# Substitutions in a minibinder against an Arthrobacter CdiI domain protein

The target was a CdiI immunity protein domain-containing protein from Arthrobacter.

Target sequence: MAGSSLTLHEVYLHYLNSGGFFDEFEMDAYLHGLIPLPREERNCIAQAVNELIDDLLAGGGTGRRPRASYSRTP

Starting binder sequence: GGFDEESVIEFVDKAAKDLELAEKLADILERILNGSNDDDDDYWYGGISPSRLDIIKQALKVLKAAIKKLKKQ

Folding the sequences together gives this model.
């Protein structure tokens, strides 16, 4: 399990960067399954998570894989 | 994981310690429970399951009690 509070904040920063509209508390509540979010916002979160996973697989910040738009989203 | 009752309860308890967060979450949960929008399909992937609704009702009860207690201070 990645660092819980730092990982959430990193997902949120990616979410904002992708055009996310809701705040970190609302995103956190959604991820816990407590509240819904509109489909566009759910997609932004999925993209943020996928980017974090890509960063982790690439060795976590050595610059091995530059941050780029993920072109293949589910 | 995703929808885990223990994880939800812990999140609600954490929010219940802060009046502003508790009121914000309670307001959202009340809107969900009132079903004010029959187009909830855009928010949920096919509506809200009965077990999720029950957890939301429990969370709202906890938040309302916490808000009442916090306002007494």
């Amino acid at each position: 399990m990645a660092g819980s509070s730092l990982t959430l904040h990193e997902v949120y920063l990616h979410y904002l960067n992708s055009g996310g509209f809701f705040d970190e508390f609302e995103m956190d509540a959604y991820l816990h399954g407590l509240i819904p979010l509109p489909r566009e916002e759910r997609n932004c979160i999925a993209q943020a998570v996928n980017e974090l996973i890509d960063d982790l697989l690439a060795g976590g910040g050595t610059g091995r894989r530059p941050r780029a738009s993920y072109s293949r989203t589910p | 994981g995703g929808f885990d009752e223990e994880s939800v309860i812990e999140f609600v308890d954490k929010a219940a310690k802060d009046l502003e967060l508790a009121e914000k979450l309670a307001d959202i949960l009340e809107r969900i429970l009132n079903g004010s929008n029959d187009d909830d399909d855009d928010y949920w992937y096919g509506g809200i399951s009965p077990s999720r609704l029950d957890i939301i009702k429990q969370a709202l009860k906890v938040l309302k009690a916490a808000i009442k207690k916090l306002k007494k201070q």

All structures and effects on binding described here were computed, and none was measured experimentally.

## Trial 1

As a result of changing binder Gly1 to Ser, Ser7 to Gly and Val8 to Ala, predicted affinity rose greatly. The starting design could not be placed reliably on the target, but now Ala8, in helix 1, rested against target Leu34 and Gly7 grazed target His32. Ser1 made no lasting contact. Smaller side chains may have let the helix approach, although no substitution was tested alone. This variant became the reference.

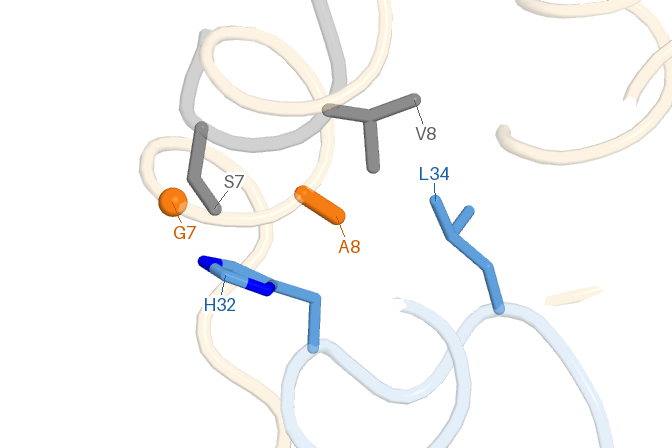
Val8 to Ala and Ser7 to Gly beside target His32 and Leu34, with old side chains gray, new ones orange and target residues blue. Here and below, any dashes link polar atoms that lie close in one sampled model; some don't hold up in repeat predictions, and the text doesn't count them.

## Trial 2

With Phe3 to Ile, Phe11 to Tyr and Leu21 to Ile, the binder was predicted to bind far less readily and had no dependable placement. In the reference, which was kept, Phe3 met target Gly33, Leu21 met target Phe25, and Phe11 lay among target Phe25, Asp28, Ala29, His32 and Leu34. That close setting may have left no room for a hydroxyl.

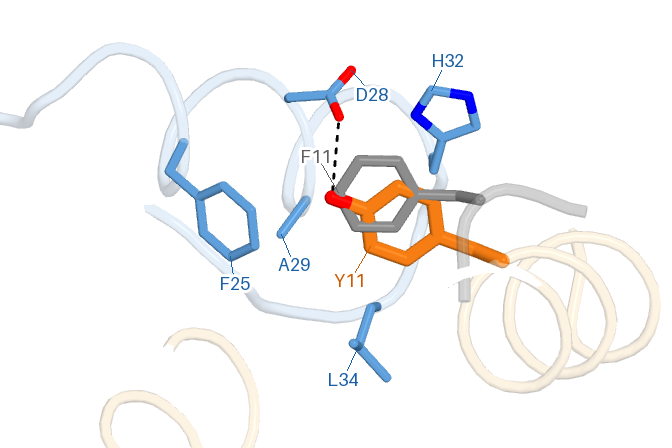
Phe11 to Tyr, with target Phe25, Asp28, Ala29, His32 and Leu34.

## Trial 3

Leu21 to Pro, Leu25 to Phe and Tyr45 to Glu appeared to impair modeled binding severely, and were discarded. Both leucines, in helix 2, had touched target Phe25, while loop residue Tyr45 had met target Tyr30 and Leu31. No reliable complex emerged, perhaps because added bulk or charge disturbed these largely nonpolar contacts.

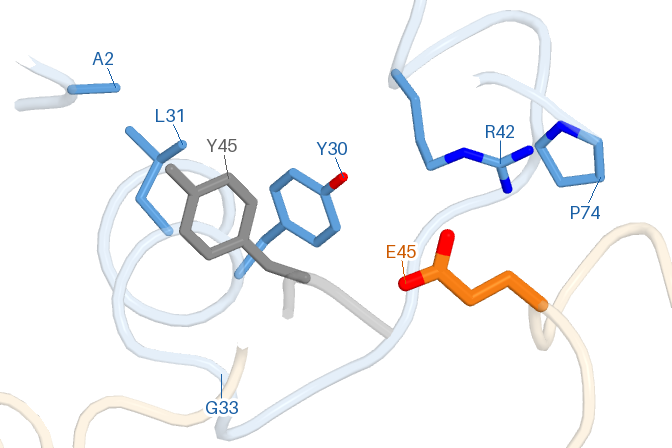
Tyr45 to Glu overlaid on the reference pose, with target residues including Tyr30 and Leu31.

## Trial 4

Through Ile32 to Leu, Gly47 to Pro and Arg52 to Gln, the binder gained predicted affinity and became the new reference. Leu32, in helix 2, kept the packing against target Ile35 and Pro36. Loop residue Pro47 brushed target Pro36, where glycine had made no stable contact. In helix 3, the hydrogen bond from Arg52 to the backbone of target Gly33 gave way to light contacts.

The binder also shifted. Its Ala8 gained a backbone hydrogen bond with target His32, Lys14 a salt bridge with target Asp28, and Leu25 a contact with target Leu34. The gains apparently outweighed the losses, which included a backbone bond between binder Tyr43 and target Leu37.

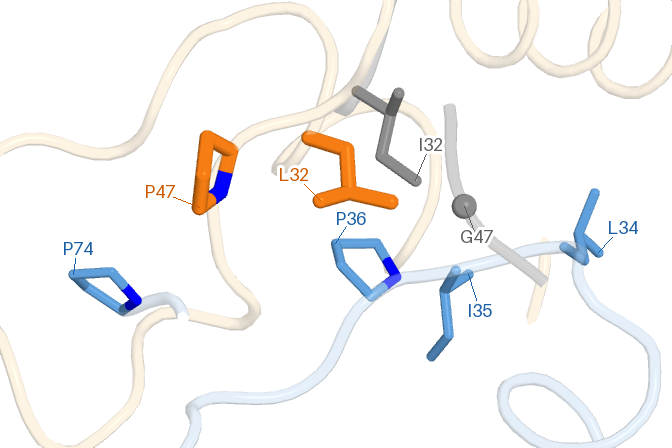
Ile32 to Leu and Gly47 to Pro, with target residues including Leu34, Ile35 and Pro36.

## Trial 5

Carrying Ala15 to Val, Tyr45 to Leu and Ile48 to Leu, the binder was expected to bind less readily, so the reference stood. There, Tyr45 lay against target Phe22, Glu26, Ile35 and Pro36, hydrogen-bonded to Glu26, and paired its backbone with target Leu37. Leu45 met only target Pro38. This loss probably outweighed the closer fit of Val15 against target Phe25, while position 48 kept its contact with target Pro36.

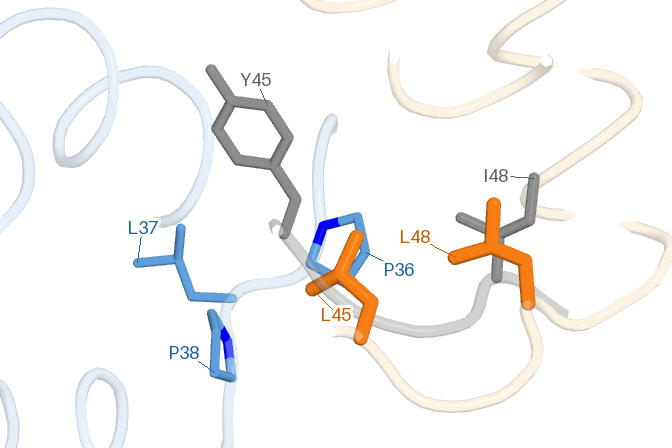
Tyr45 to Leu and Ile48 to Leu beside target Pro36, Leu37 and Pro38, with the old binder overlaid on the new pose.

## Trial 6

Phe11 to Ile, Lys24 to Arg and Ile55 to Thr appeared to weaken predicted binding greatly, left the docking uncertain, and were dropped. Lys24 had formed a salt bridge with target Asp23, and Ile55 had grazed target Leu34. Because arginine preserved the charge, losing the broadly packed ring of Phe11 seemed the likelier cause.

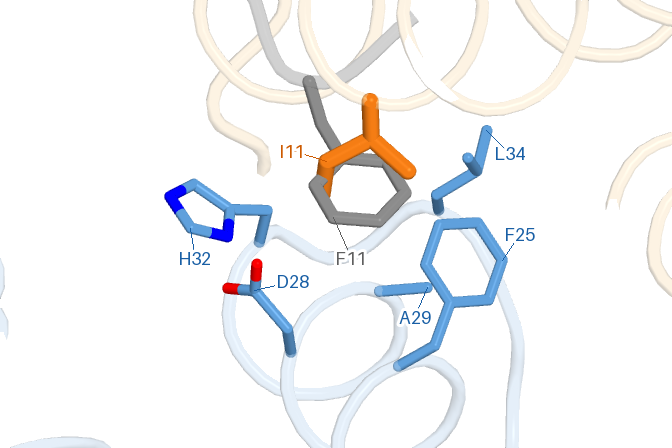
Phe11 to Ile, with target Phe25, Asp28, Ala29, His32 and Leu34.

## Trial 7

As a result of Glu5 to Leu, Ala15 to Arg and Tyr45 to Phe, much predicted affinity was lost, and the reference was retained. Position 5 stayed out of contact. Phe45 preserved most ring contacts and the backbone pairing but, lacking a hydroxyl, lost the hydrogen bond to target Glu26. Arg15 took over the salt bridge to target Asp28 from binder Lys14. Either the missing hydroxyl or the bulky arginine could have been responsible.

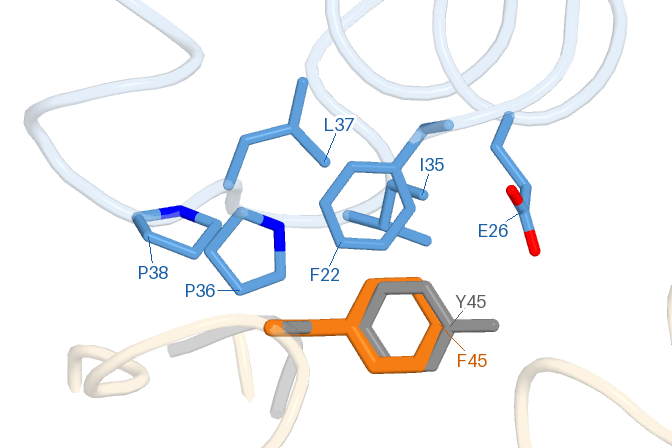
Tyr45 to Phe, with target Phe22, Glu26 and Ile35 through Pro38.

## Trial 8

Given Leu29 to Arg, Leu32 to Phe and Asp42 to Gln, the binder was predicted to bind far less readily, with no trustworthy position. In the reference, which stayed, Leu29 touched target Leu34, Leu32 touched target Ile35 and Pro36, and Asp42 skimmed target Phe22. The nonpolar target loop probably accommodated a charge or a larger ring poorly.

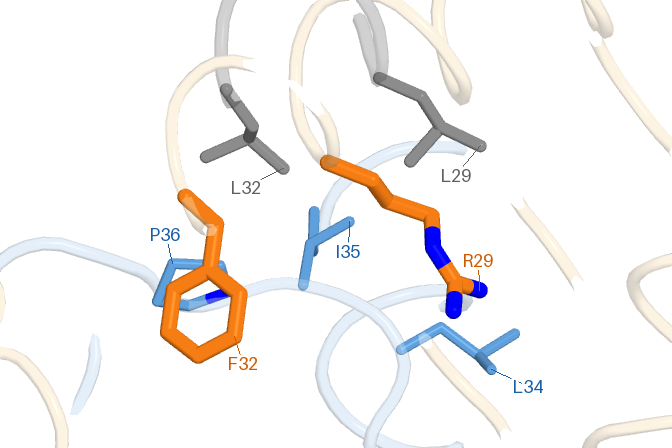
Leu32 to Phe and Leu29 to Arg, with target Leu34, Ile35 and Pro36.

## Trial 9

Lys24 to Leu, Leu32 to Met and Ile55 to Lys appeared to impair computed binding sharply and were not kept. Without a reliable complex, the cause remained uncertain. Leucine could not reproduce the salt bridge to target Asp23, methionine was a more flexible partner for target Ile35 and Pro36, and lysine may have brought charge near target Leu34.

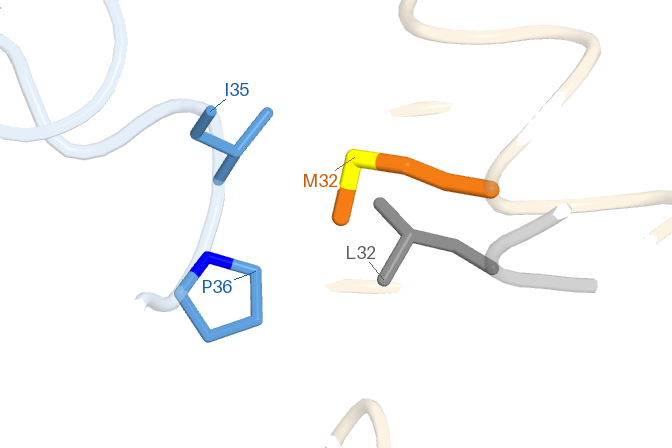
Leu32 to Met, with target Ile35 and Pro36.

## Trial 10

After Asp18 to Asn, Asp27 to Lys and Tyr43 to Pro, predicted affinity was essentially neither gained nor lost, and the reference stood. Positions 18 and 27 made no stable target contact before or after, and position 43 still only brushed the target around Phe22. The salt bridge from binder Lys14 to target Asp28 disappeared, suggesting that it was dispensable.

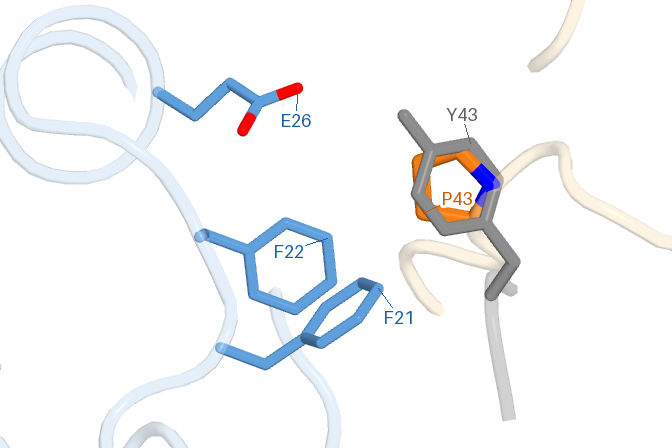
Tyr43 to Pro, with target Phe21, Phe22 and Glu26.

## Trial 11

With Gly2 to Pro, Asp4 to Asn and Leu21 to Asp, the binder was now predicted to bind more readily and became the reference. Positions 2 and 4, in the N-terminal loop, had lacked stable contacts. Pro2 now grazed target Tyr30 and Gly33, and Asn4 formed a backbone hydrogen bond with that glycine. Asp21 still lay against target Phe25. A better seated loop was a plausible explanation, though the substitutions were not separated.

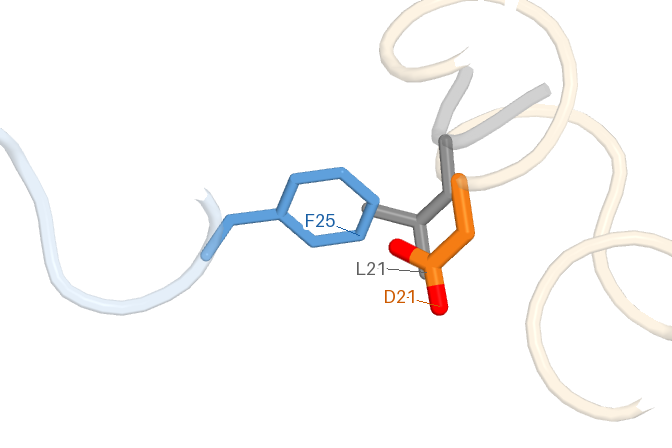
Leu21 to Asp, with target Phe25.

## Trial 12

Phe3 to Tyr, Asn4 to Leu and Phe11 to Lys appeared to damage modeled binding badly, gave no credible docking, and were set aside. Phe3 had only skimmed target Gly33 and Leu34, and Asn4 had bonded through its backbone. Replacing the Phe11 ring with a charged chain was the chief suspect, despite the nearby negative charge of target Asp28.

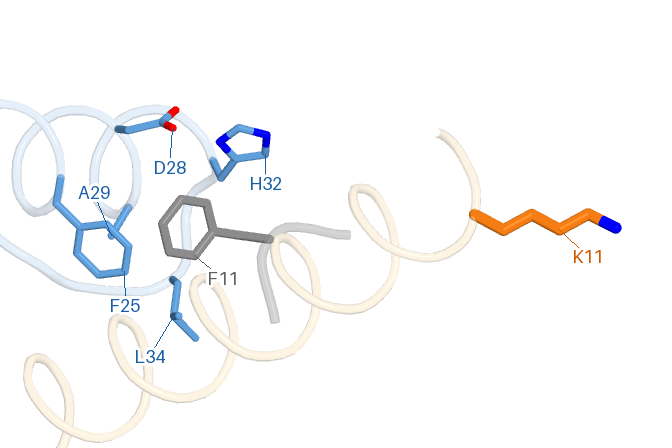
Phe11 to Lys overlaid on the reference pose, with target Phe25, Asp28, Ala29, His32 and Leu34.

## Trial 13

As a result of Phe3 to Tyr, Ala8 to Met and Ile28 to Leu, predicted affinity fell steeply, leaving the reference unchanged. Tyr3 made no stable contact, and Leu28 kept target Ile35 but exchanged target Phe25 for Glu26. Met8 still touched target Leu34 but lost the backbone bond to target His32. Hydrogen bonds from binder Asn4 to target Gly33 and binder Tyr45 to target Glu26 also vanished, and new ones from binder Gln52 did not compensate. The longer methionine may have displaced helix 1.

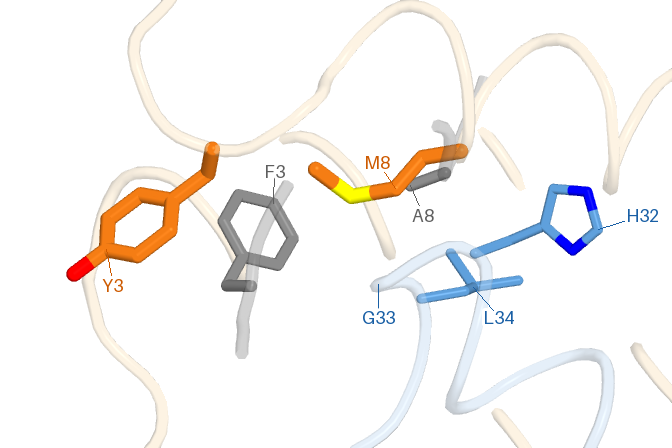
Ala8 to Met and Phe3 to Tyr, with target His32, Gly33 and Leu34.

## Trial 14

Bearing Trp44 to Tyr, Pro47 to Gly and Ser51 to Thr, the binder was expected to bind less readily and was not adopted. Positions 44 and 47 lost light contacts with target Phe22, Pro36 and Pro38, while position 51 stayed clear. Binder Tyr45, though unchanged, lost its hold on target Phe22 and Glu26, suggesting that its neighbors had helped position it.

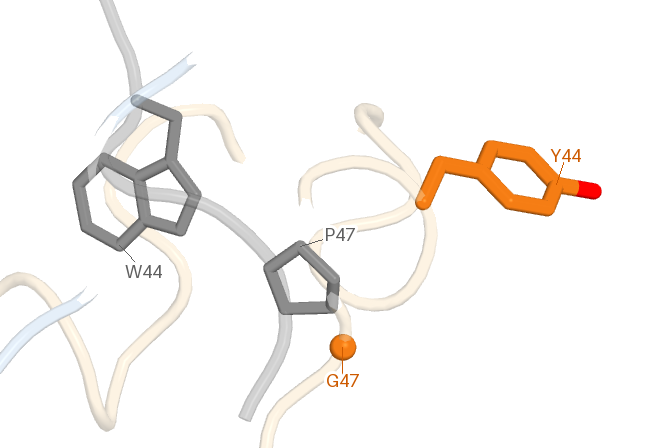
Trp44 to Tyr and Pro47 to Gly, with the old binder overlaid on the new pose.

## Trial 15

Phe3 to Met, Leu25 to Phe and Tyr45 to Asn appeared to impair predicted binding greatly and were rejected. No dependable complex was found. Leu25 had fitted against target Phe25 and Leu34, where a ring might have been crowded, and asparagine was probably too short to span the surface that Tyr45 had covered.

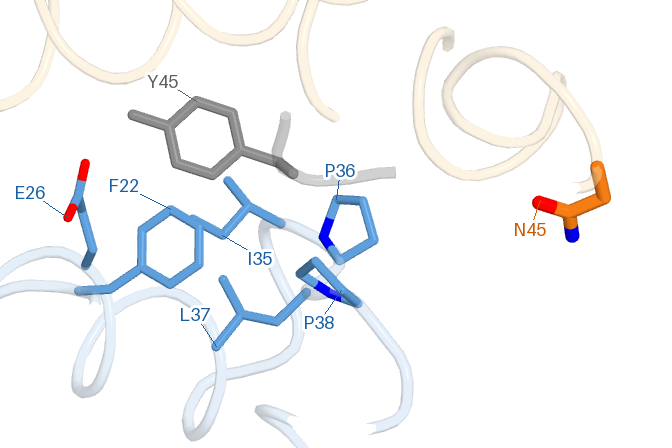
Tyr45 to Asn overlaid on the reference pose, with target Phe22, Glu26 and Ile35 through Pro38.

## Trial 16

Following Phe3 to Met, Asn4 to Tyr and Ala8 to Thr, much computed affinity was lost, along with any reliable placement. In the retained reference, Asn4 and Ala8 bonded to the backbone of target Gly33 and His32, respectively. Such bonds require a close approach, which branched threonine or bulky tyrosine may have obstructed.

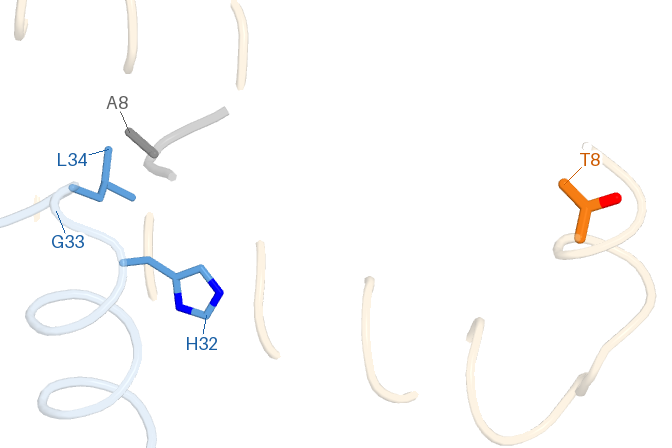
Ala8 to Thr overlaid on the reference pose, with target His32, Gly33 and Leu34.

## Trial 17

With Phe11 to Gln, Ile28 to Asp and Gly46 to Glu, the binder was predicted to bind far less readily and could not be docked with confidence. The reference was kept. Its Phe11 and Ile28 both rested on target Phe25, Ile28 also met target Ile35, and Gly46 skimmed target Pro36. Polar replacements probably suited these hydrophobic partners poorly.

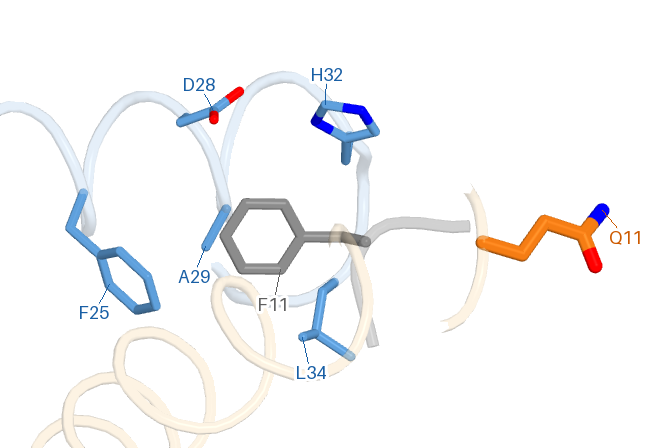
Phe11 to Gln overlaid on the reference pose, with target Phe25, Asp28, Ala29, His32 and Leu34.

## Trial 18

Leu29 to Lys, Tyr43 to Gln and Tyr45 to Phe appeared to weaken modeled binding severely, yielded no convincing complex, and were discarded. Leu29 had contacted target Leu34, Tyr43 had lain against target Phe21, and Tyr45 had hydrogen-bonded to target Glu26. The added charge, lost ring and missing hydroxyl could each have contributed.

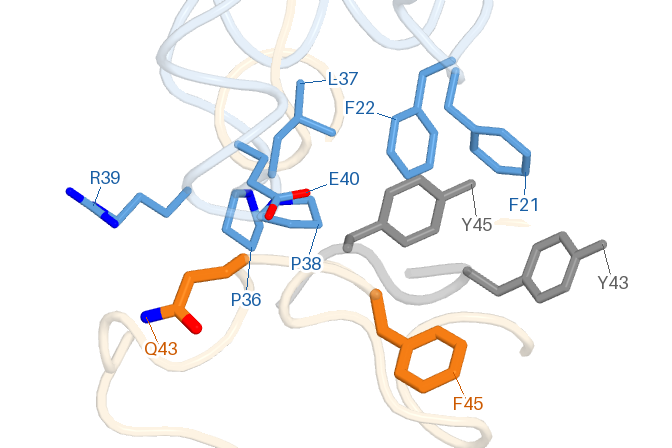
Tyr45 to Phe and Tyr43 to Gln overlaid on the reference pose, with target Phe21, Phe22 and Pro36 through Glu40.

## The final design and what the predictions favored

The best design was the reference from trial 11, which also carried the substitutions of trials 1 and 4. It had a confidently modeled interface and far better predicted binding than the start.

Final binder sequence: SPFNEEGAIEFVDKAAKDLEDAEKLADILERLLNGSNDDDDDYWYGPISPSQLDIIKQALKVLKAAIKKLKKQ

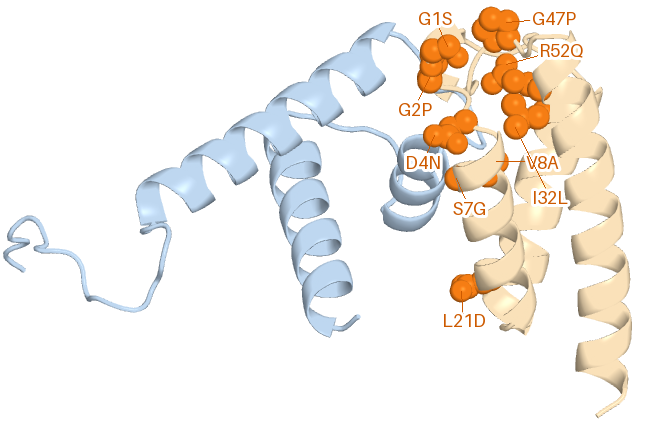
The final complex, with the target pale blue, the binder pale orange and side chains that differ from the start as orange spheres.

Because substitutions came in groups, preferences at single positions remained inferences. The predictions favored hydrophobic cover for target Phe25 and the target loop from Leu34 to Pro36. The binder supplied this with aromatic Phe11 and aliphatic Val12, Leu25, Ile28, Leu29 and Leu32. They also favored a small alanine at binder position 8, which with Asn4 bonded to the target backbone, and tyrosine at binder position 45, offering both a ring for packing and a hydroxyl for target Glu26. Binder Lys24 paired with target Asp23 and seemed worth preserving, whereas the salt bridge from binder Lys14 seemed optional.

The predictions disfavored replacing binder Phe11 or Tyr45, even with similar aromatics, enlarging position 8, adding rings at 25 or 32, placing charge at 28 or 29, and disturbing the loop arrangement that held Tyr45 against the target.